# A nanobody against the D-alanyl carrier protein of Dellaglioa algida

The surface covered by the nanobody (VHH) was a patch of short helices and loops on the D-alanyl carrier protein of Dellaglioa algida. It mixed acidic and hydrophobic side chains with an arginine and exposed backbone. All structures and binding effects described here were inferred by computation, and none was observed experimentally.

Target sequence: MNTKDKVLEILENTTDSAEVRNNLDINIFDEGLLDSMGSIQLILELQNELGIDIPISEFERSEWATPNLIIAKVESMI

Starting nanobody: QVKLEESGGGLVQAGGSLRLSCAASGSTSGNMFVGWFRQAPGKEREFVADIQTGSGSTYYADSVKGRFTIYRDNYKNTVYLQMNSLKPEDTAVYYCNALVLATLQLYWGQGTQVTVSS

Backbone model:
């Protein structure tokens, strides 16, 4: 499974919504799919499953707001 | 340590407005989510709104969008929840909370009662 597919699987699981696969530009916060604790869970799952280091203290919700943004961010860290 | 002090709760008629305040003190210089949860009798605590102290990014539960506004006073280290067009179903104890991103520590205020009469 490639990085993009892994990110989408994690997103679907953490948001409990298939919409993140159907619309890669959906704003997961504006649409109510993920709250602040869910955001931390998402970051931790990405770190654990993909073996990347995400500096949580610098996390800004707006930079991680869509599947496309998240995929791009994660791919820059591999 | 972060300490949170809520104020502004009370009794209001349906259609009215209240503003809740959450003053944060202690180790408040870092990036945090500061916001509000509420709990009505016999129900689970539910998210209302939060704001990220770094960017000012806000997030609202669907049930309050368009009626409630969360904002921060950069000078006073205080987060406000402006609640307009209040309904009886908004009746609850409202809790301020803060999630400090550097430590992942979660802090809660004591709660303030909001009662909306019909």

Residues are numbered sequentially along each chain, without an antibody numbering scheme. Each round made a mutation in the incumbent, the best design up to that point, and was judged against it.

## CDR1 and CDR2 around the target's Ser36 and Arg61

With Ile51Leu, in round 1, the binder was predicted to hold the target about as before. This CDR2 residue only grazed the target's Arg61 as either isomer, so the change in branching probably had little to act on. The incumbent stayed.

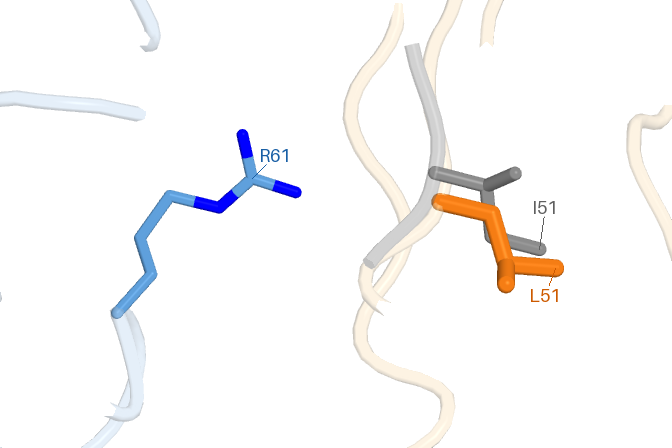
Ile51Leu beside target Arg61, with the old side chain gray, the new one orange and target residues blue. Only one of the repeated predictions is pictured each time, with dashes for its possible hydrogen bonds; the text counts only contacts that most of the models share.

Round 2 tried Phe33Ser, and computed binding deteriorated sharply. In CDR1, Phe33 had packed against the target's Ser36, Phe59 and Arg61, whereas the variant could not be placed with confidence. A small polar serine presumably left the ring's space unfilled, and it was dropped.

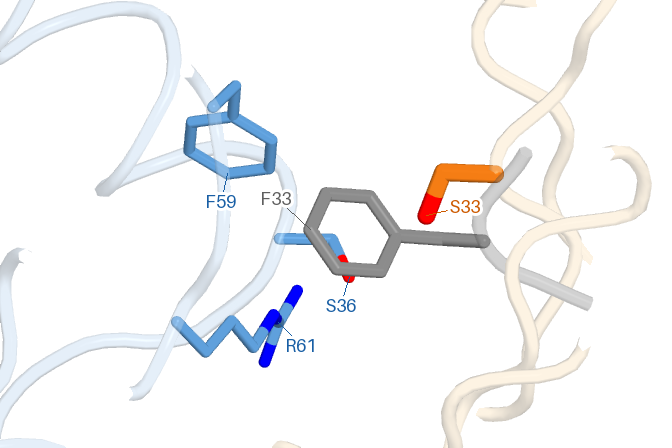
Phe33Ser with target Ser36, Phe59 and Arg61.

The expected consequence of Asp50Ala, in round 3, was much weaker binding. Asp50 in CDR2 had formed a salt bridge with the target's Arg61 and a hydrogen bond with its Ser36. A methyl group can make neither, which may explain why no reliable binding arrangement emerged. Aspartate stayed.

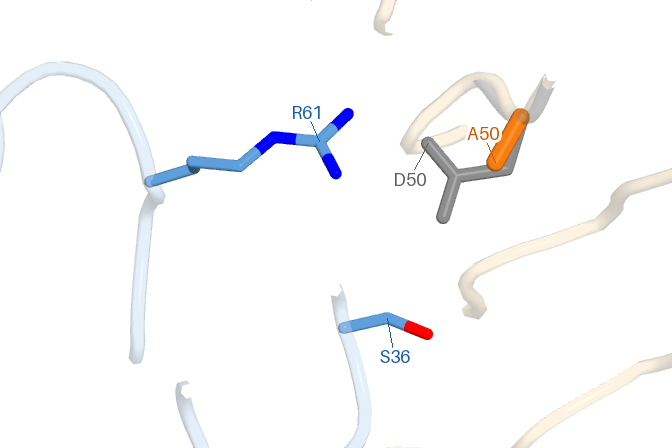
Asp50Ala laid onto the earlier design's pose, with target Ser36 and Arg61.

With Phe33Arg, in round 4, the binder was predicted to bind far less avidly, and its position became uncertain. Arginine is large, but it exchanged the ring for a flexible chain and a positive charge, probably unwelcome beside the target's Arg61. It was discarded.

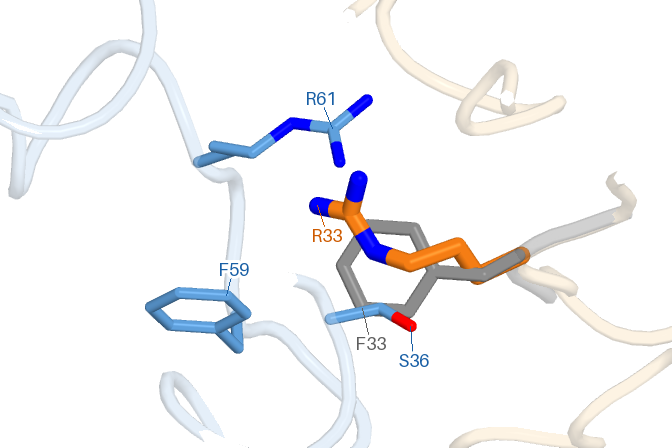
Phe33Arg laid onto the earlier design's pose, with target Ser36, Phe59 and Arg61.

For Phe33Trp, in round 5, modelled binding declined, though less steeply than with serine or arginine. Tryptophan preserved aromatic character, yet gave no dependable pose. Its larger ring system may have fitted poorly among the target's Ser36, Phe59 and Arg61, and phenylalanine remained.

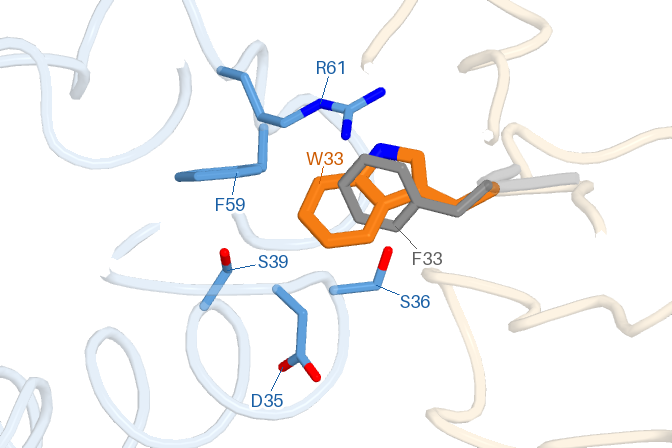
Phe33Trp with target Asp35, Ser36, Ser39, Phe59 and Arg61.

The predicted result of Thr58Ile, in round 6, was preserved binding. Both side chains at this CDR2 position made only glancing contact with the target's Arg61, suggesting that the threonine hydroxyl contributed little. The incumbent was unchanged.

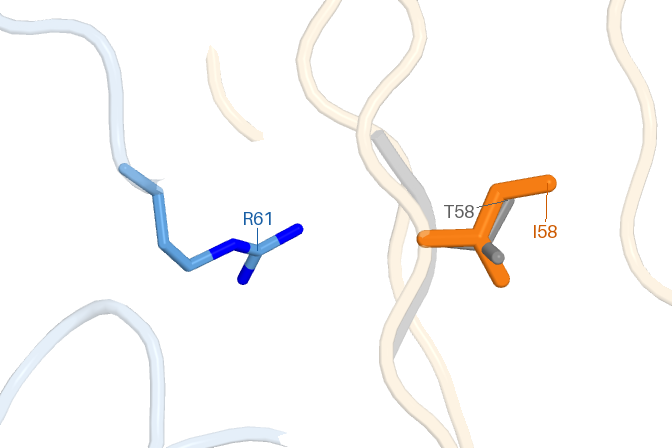
Thr58Ile beside target Arg61.

With Asp50Thr, in round 7, the binder was expected to bind much more weakly and had no trustworthy placement. Threonine can hydrogen-bond, but it is neutral and cannot form a salt bridge with the target's Arg61. Polarity alone seemed insufficient, so Asp50 was kept.

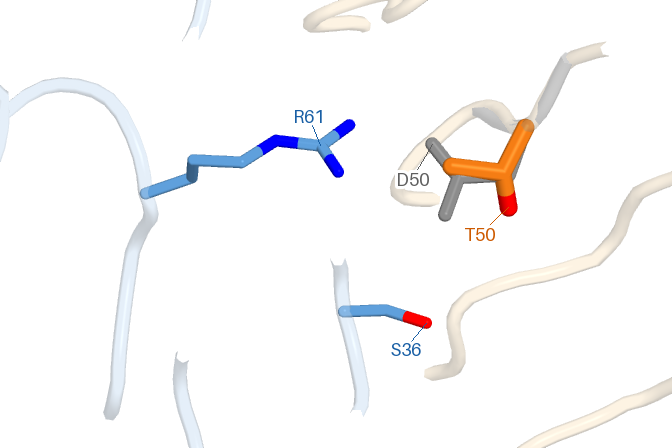
Asp50Thr laid onto the earlier design's pose, with target Ser36 and Arg61.

Round 8 brought Phe33Leu, and computed binding worsened, with the pose again unresolved. Leucine is hydrophobic but lacks the flat face that had lain against the target's Phe59 and Arg61, and it was not adopted. Like tryptophan, it cost less than serine or arginine, suggesting that hydrophobicity helped while phenylalanine's size and shape fitted best.

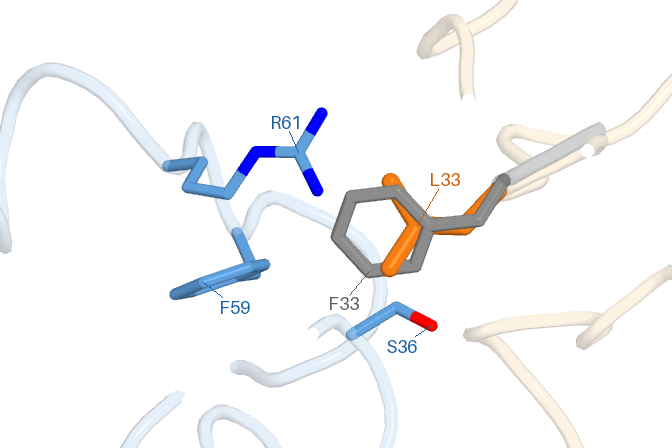
Phe33Leu with target Ser36, Phe59 and Arg61.

## The CDR loops along the target's Ser57 to Ser62

The modelled effect of Ala102Gly, in round 9, was essentially unchanged binding. Ala102 in CDR3 merely brushed the target's Ser57, as did glycine. The methyl group appeared dispensable, but removing it gained nothing, and the incumbent stood.

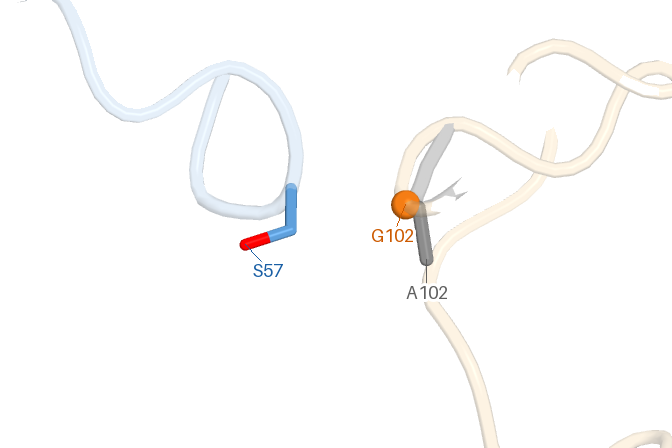
Ala102Gly beside target Ser57.

With Ser55Asp, in round 10, the binder was predicted to bind more avidly, and this variant became the incumbent. Ser55 in CDR2 had hydrogen-bonded to the target's Glu60. Aspartate instead packed against Glu60 and hydrogen-bonded to the backbone of Arg61 and Ser62, as well as to the Ser62 side chain.

There were costs, since the new carboxylate lay near the like charge of Glu60. The binder also lost Asn31's hydrogen bond to Glu60, Gln52's packing on Glu60 and Leu101's packing on the target's Ile40. Backbone amides are good partners for a carboxylate, so the new hydrogen bonds plausibly outweighed these penalties.

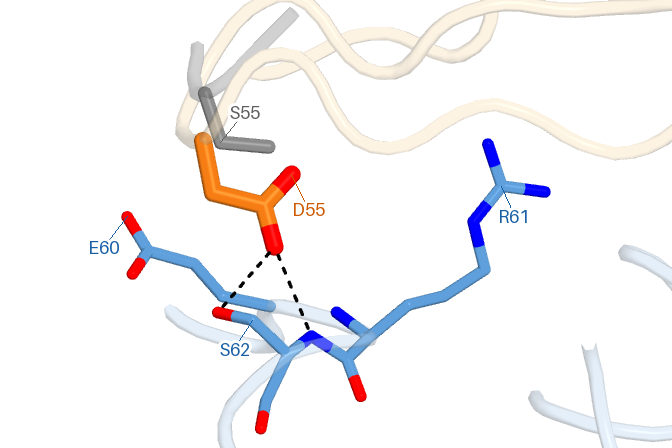
Ser55Asp with target Glu60, Arg61 and Ser62.

For Asp50Gly, in round 11, computed binding fell far below the incumbent's, and no convincing pose was found. Glycine left no side chain to meet the target's Ser36 or Arg61. The newly acquired Asp55 apparently could not stand in for Asp50, which was retained.

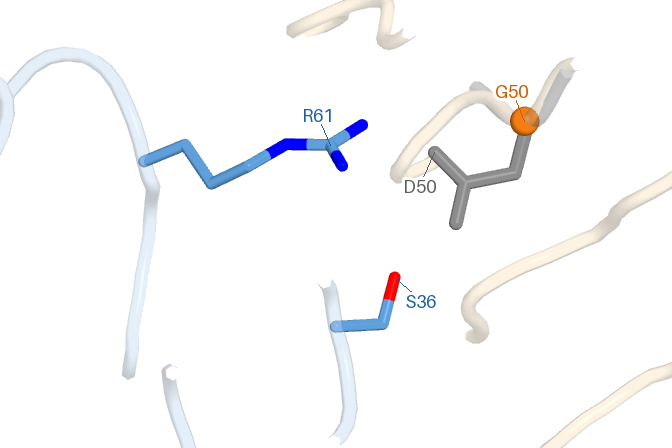
Asp50Gly laid onto the earlier design's pose, with target Ser36 and Arg61.

The expected consequence of Ala102Ile, in round 12, was weakened binding, so alanine stayed. Isoleucine turned a slight touch on the target's Ser57 into real packing, and that added contact does not by itself explain the loss. Since glycine had been tolerated, a bulky, branched group may simply have suited this polar edge poorly.

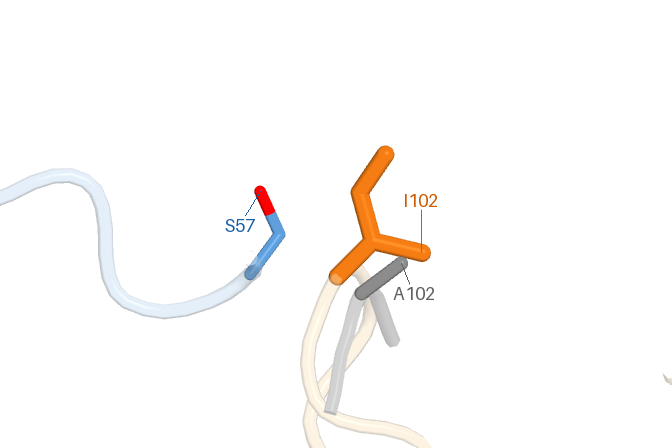
Ala102Ile beside target Ser57.

With Asn31Ile, in round 13, the binder was predicted to bind far less well and could not be positioned reliably. In the incumbent, Asn31 of CDR1 hydrogen-bonded to the backbone of the target's Ser57 and Phe59. An isoleucine side chain cannot do this and probably left those polar groups without a partner. Asparagine was kept.

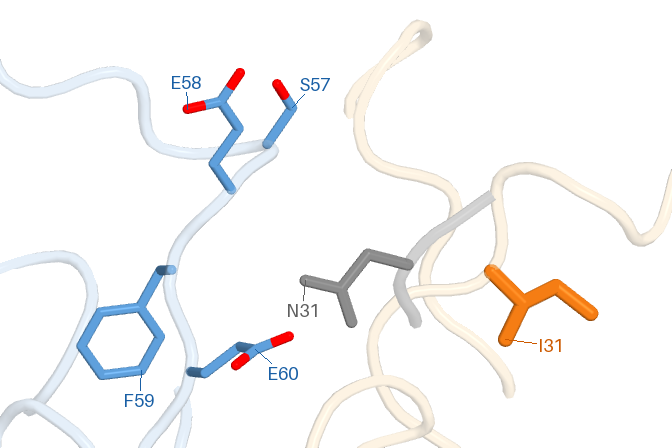
Asn31Ile laid onto the earlier design's pose, with target Ser57, Glu58, Phe59 and Glu60.

## CDR2 facing the target's Phe59, Glu60 and Arg61

Round 14 tested Asp50Tyr, and modelled binding deteriorated severely, leaving no credible pose. Tyrosine offered a hydroxyl and a ring in place of the carboxylate that had met the target's Ser36 and Arg61, and it was rejected. Alanine, threonine, glycine and tyrosine differ widely in size but are all neutral, making lost charge the likeliest common cause.

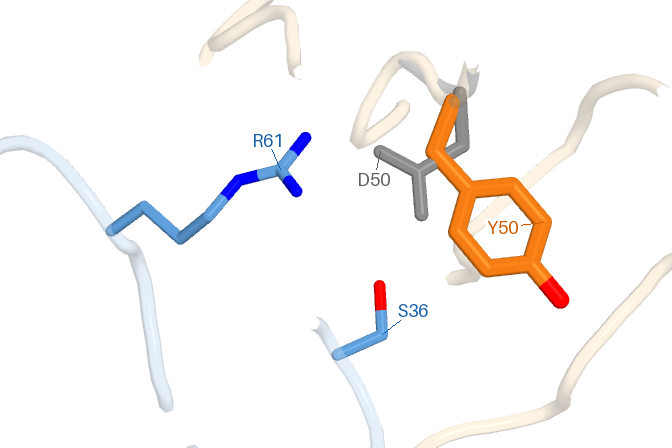
Asp50Tyr laid onto the earlier design's pose, with target Ser36 and Arg61.

The predicted consequence of Gln52Leu, in round 15, was strengthened binding, and the variant took over as incumbent, carrying Asp55 with it. Gln52 had hydrogen-bonded to the backbone of the target's Phe59 and Arg61, whereas leucine packed against Phe59 and Glu60. The binder's Ser57 also gained packing on Arg61. Meanwhile, Asp50 lost its hydrogen bond to the target's Ser36, and Asp55 lost its bonds to Ser62.

Hydrophobic packing beside the Phe59 ring seemed to be worth more than the polar contacts given up. The result also suggested that Asp50 mattered more for its salt bridge than for its bond to Ser36.

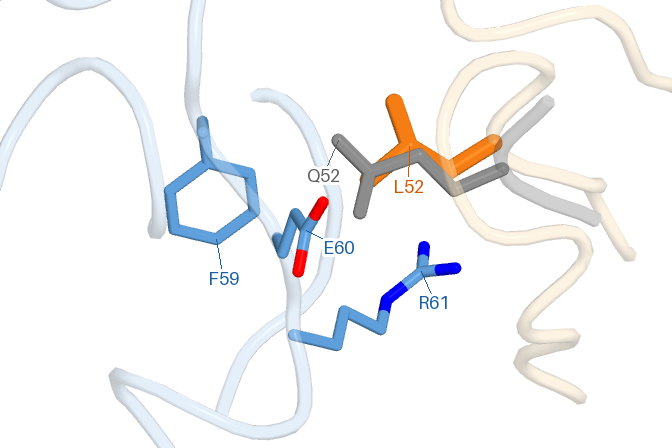
Gln52Leu with target Phe59, Glu60 and Arg61.

With Gly54Ser, in round 16, the binder was expected to bind much as before. Gly54 in CDR2 had no persistent target contact. Serine added a hydrogen bond to the backbone of the target's Phe59, and Asp55 regained its bond to the Ser62 backbone. These bonds may only have replaced similar ones to water, and the incumbent stayed.

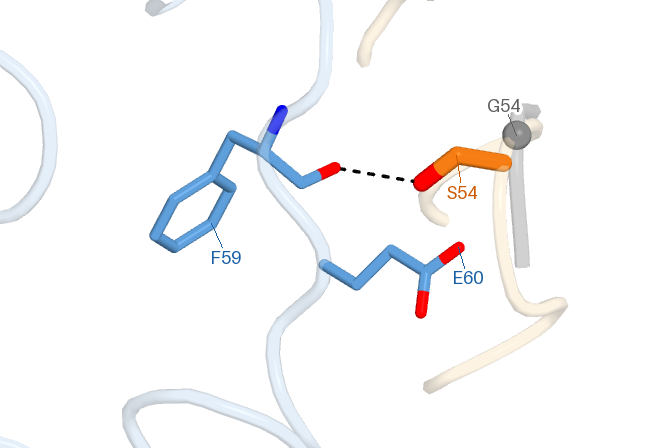
Gly54Ser with target Phe59 and Glu60.

## The whole interface

The best design combined Ser55Asp + Gln52Leu. Its predicted binding was far better than the starting nanobody's, although the modelled interface carried only moderate confidence.

Final nanobody: QVKLEESGGGLVQAGGSLRLSCAASGSTSGNMFVGWFRQAPGKEREFVADILTGDGSTYYADSVKGRFTIYRDNYKNTVYLQMNSLKPEDTAVYYCNALVLATLQLYWGQGTQVTVSS

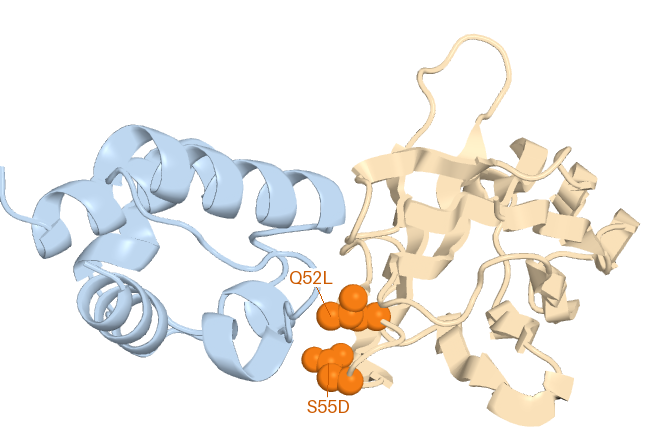
The whole final complex, with the target pale blue, the binder pale orange and the side chains that differ from the start as orange spheres.

Against this target, the predictions favored a binder built around the target's Phe59, Glu60 and Arg61. They called for phenylalanine at binder position 33 to pack on Ser36, Phe59 and Arg61, and aspartate at 50 to pair with Arg61. They also favored asparagine at 31 to bond to the target's loop backbone, hydrophobic leucine at 52 against Phe59 and Glu60, and aspartate at 55 to reach the Arg61 backbone.

Other contacts in the final model were never tested by mutation. The binder's Ser57 bonded to and packed on Arg61, its Tyr59 lay against the target's Phe29, Gly32, Leu34 and Asp35, and framework Lys65 bonded to the backbone of target Asp30. Leu99 and Leu104 in CDR3 packed on the target's Ile40.

The conservative or small changes tried at binder positions 51, 54 and 58 made little computed difference, as did glycine at 102. The predictions argued against neutralizing Asp50, replacing the Phe33 ring even with another hydrophobic group, making position 31 nonpolar, or adding bulk at 102.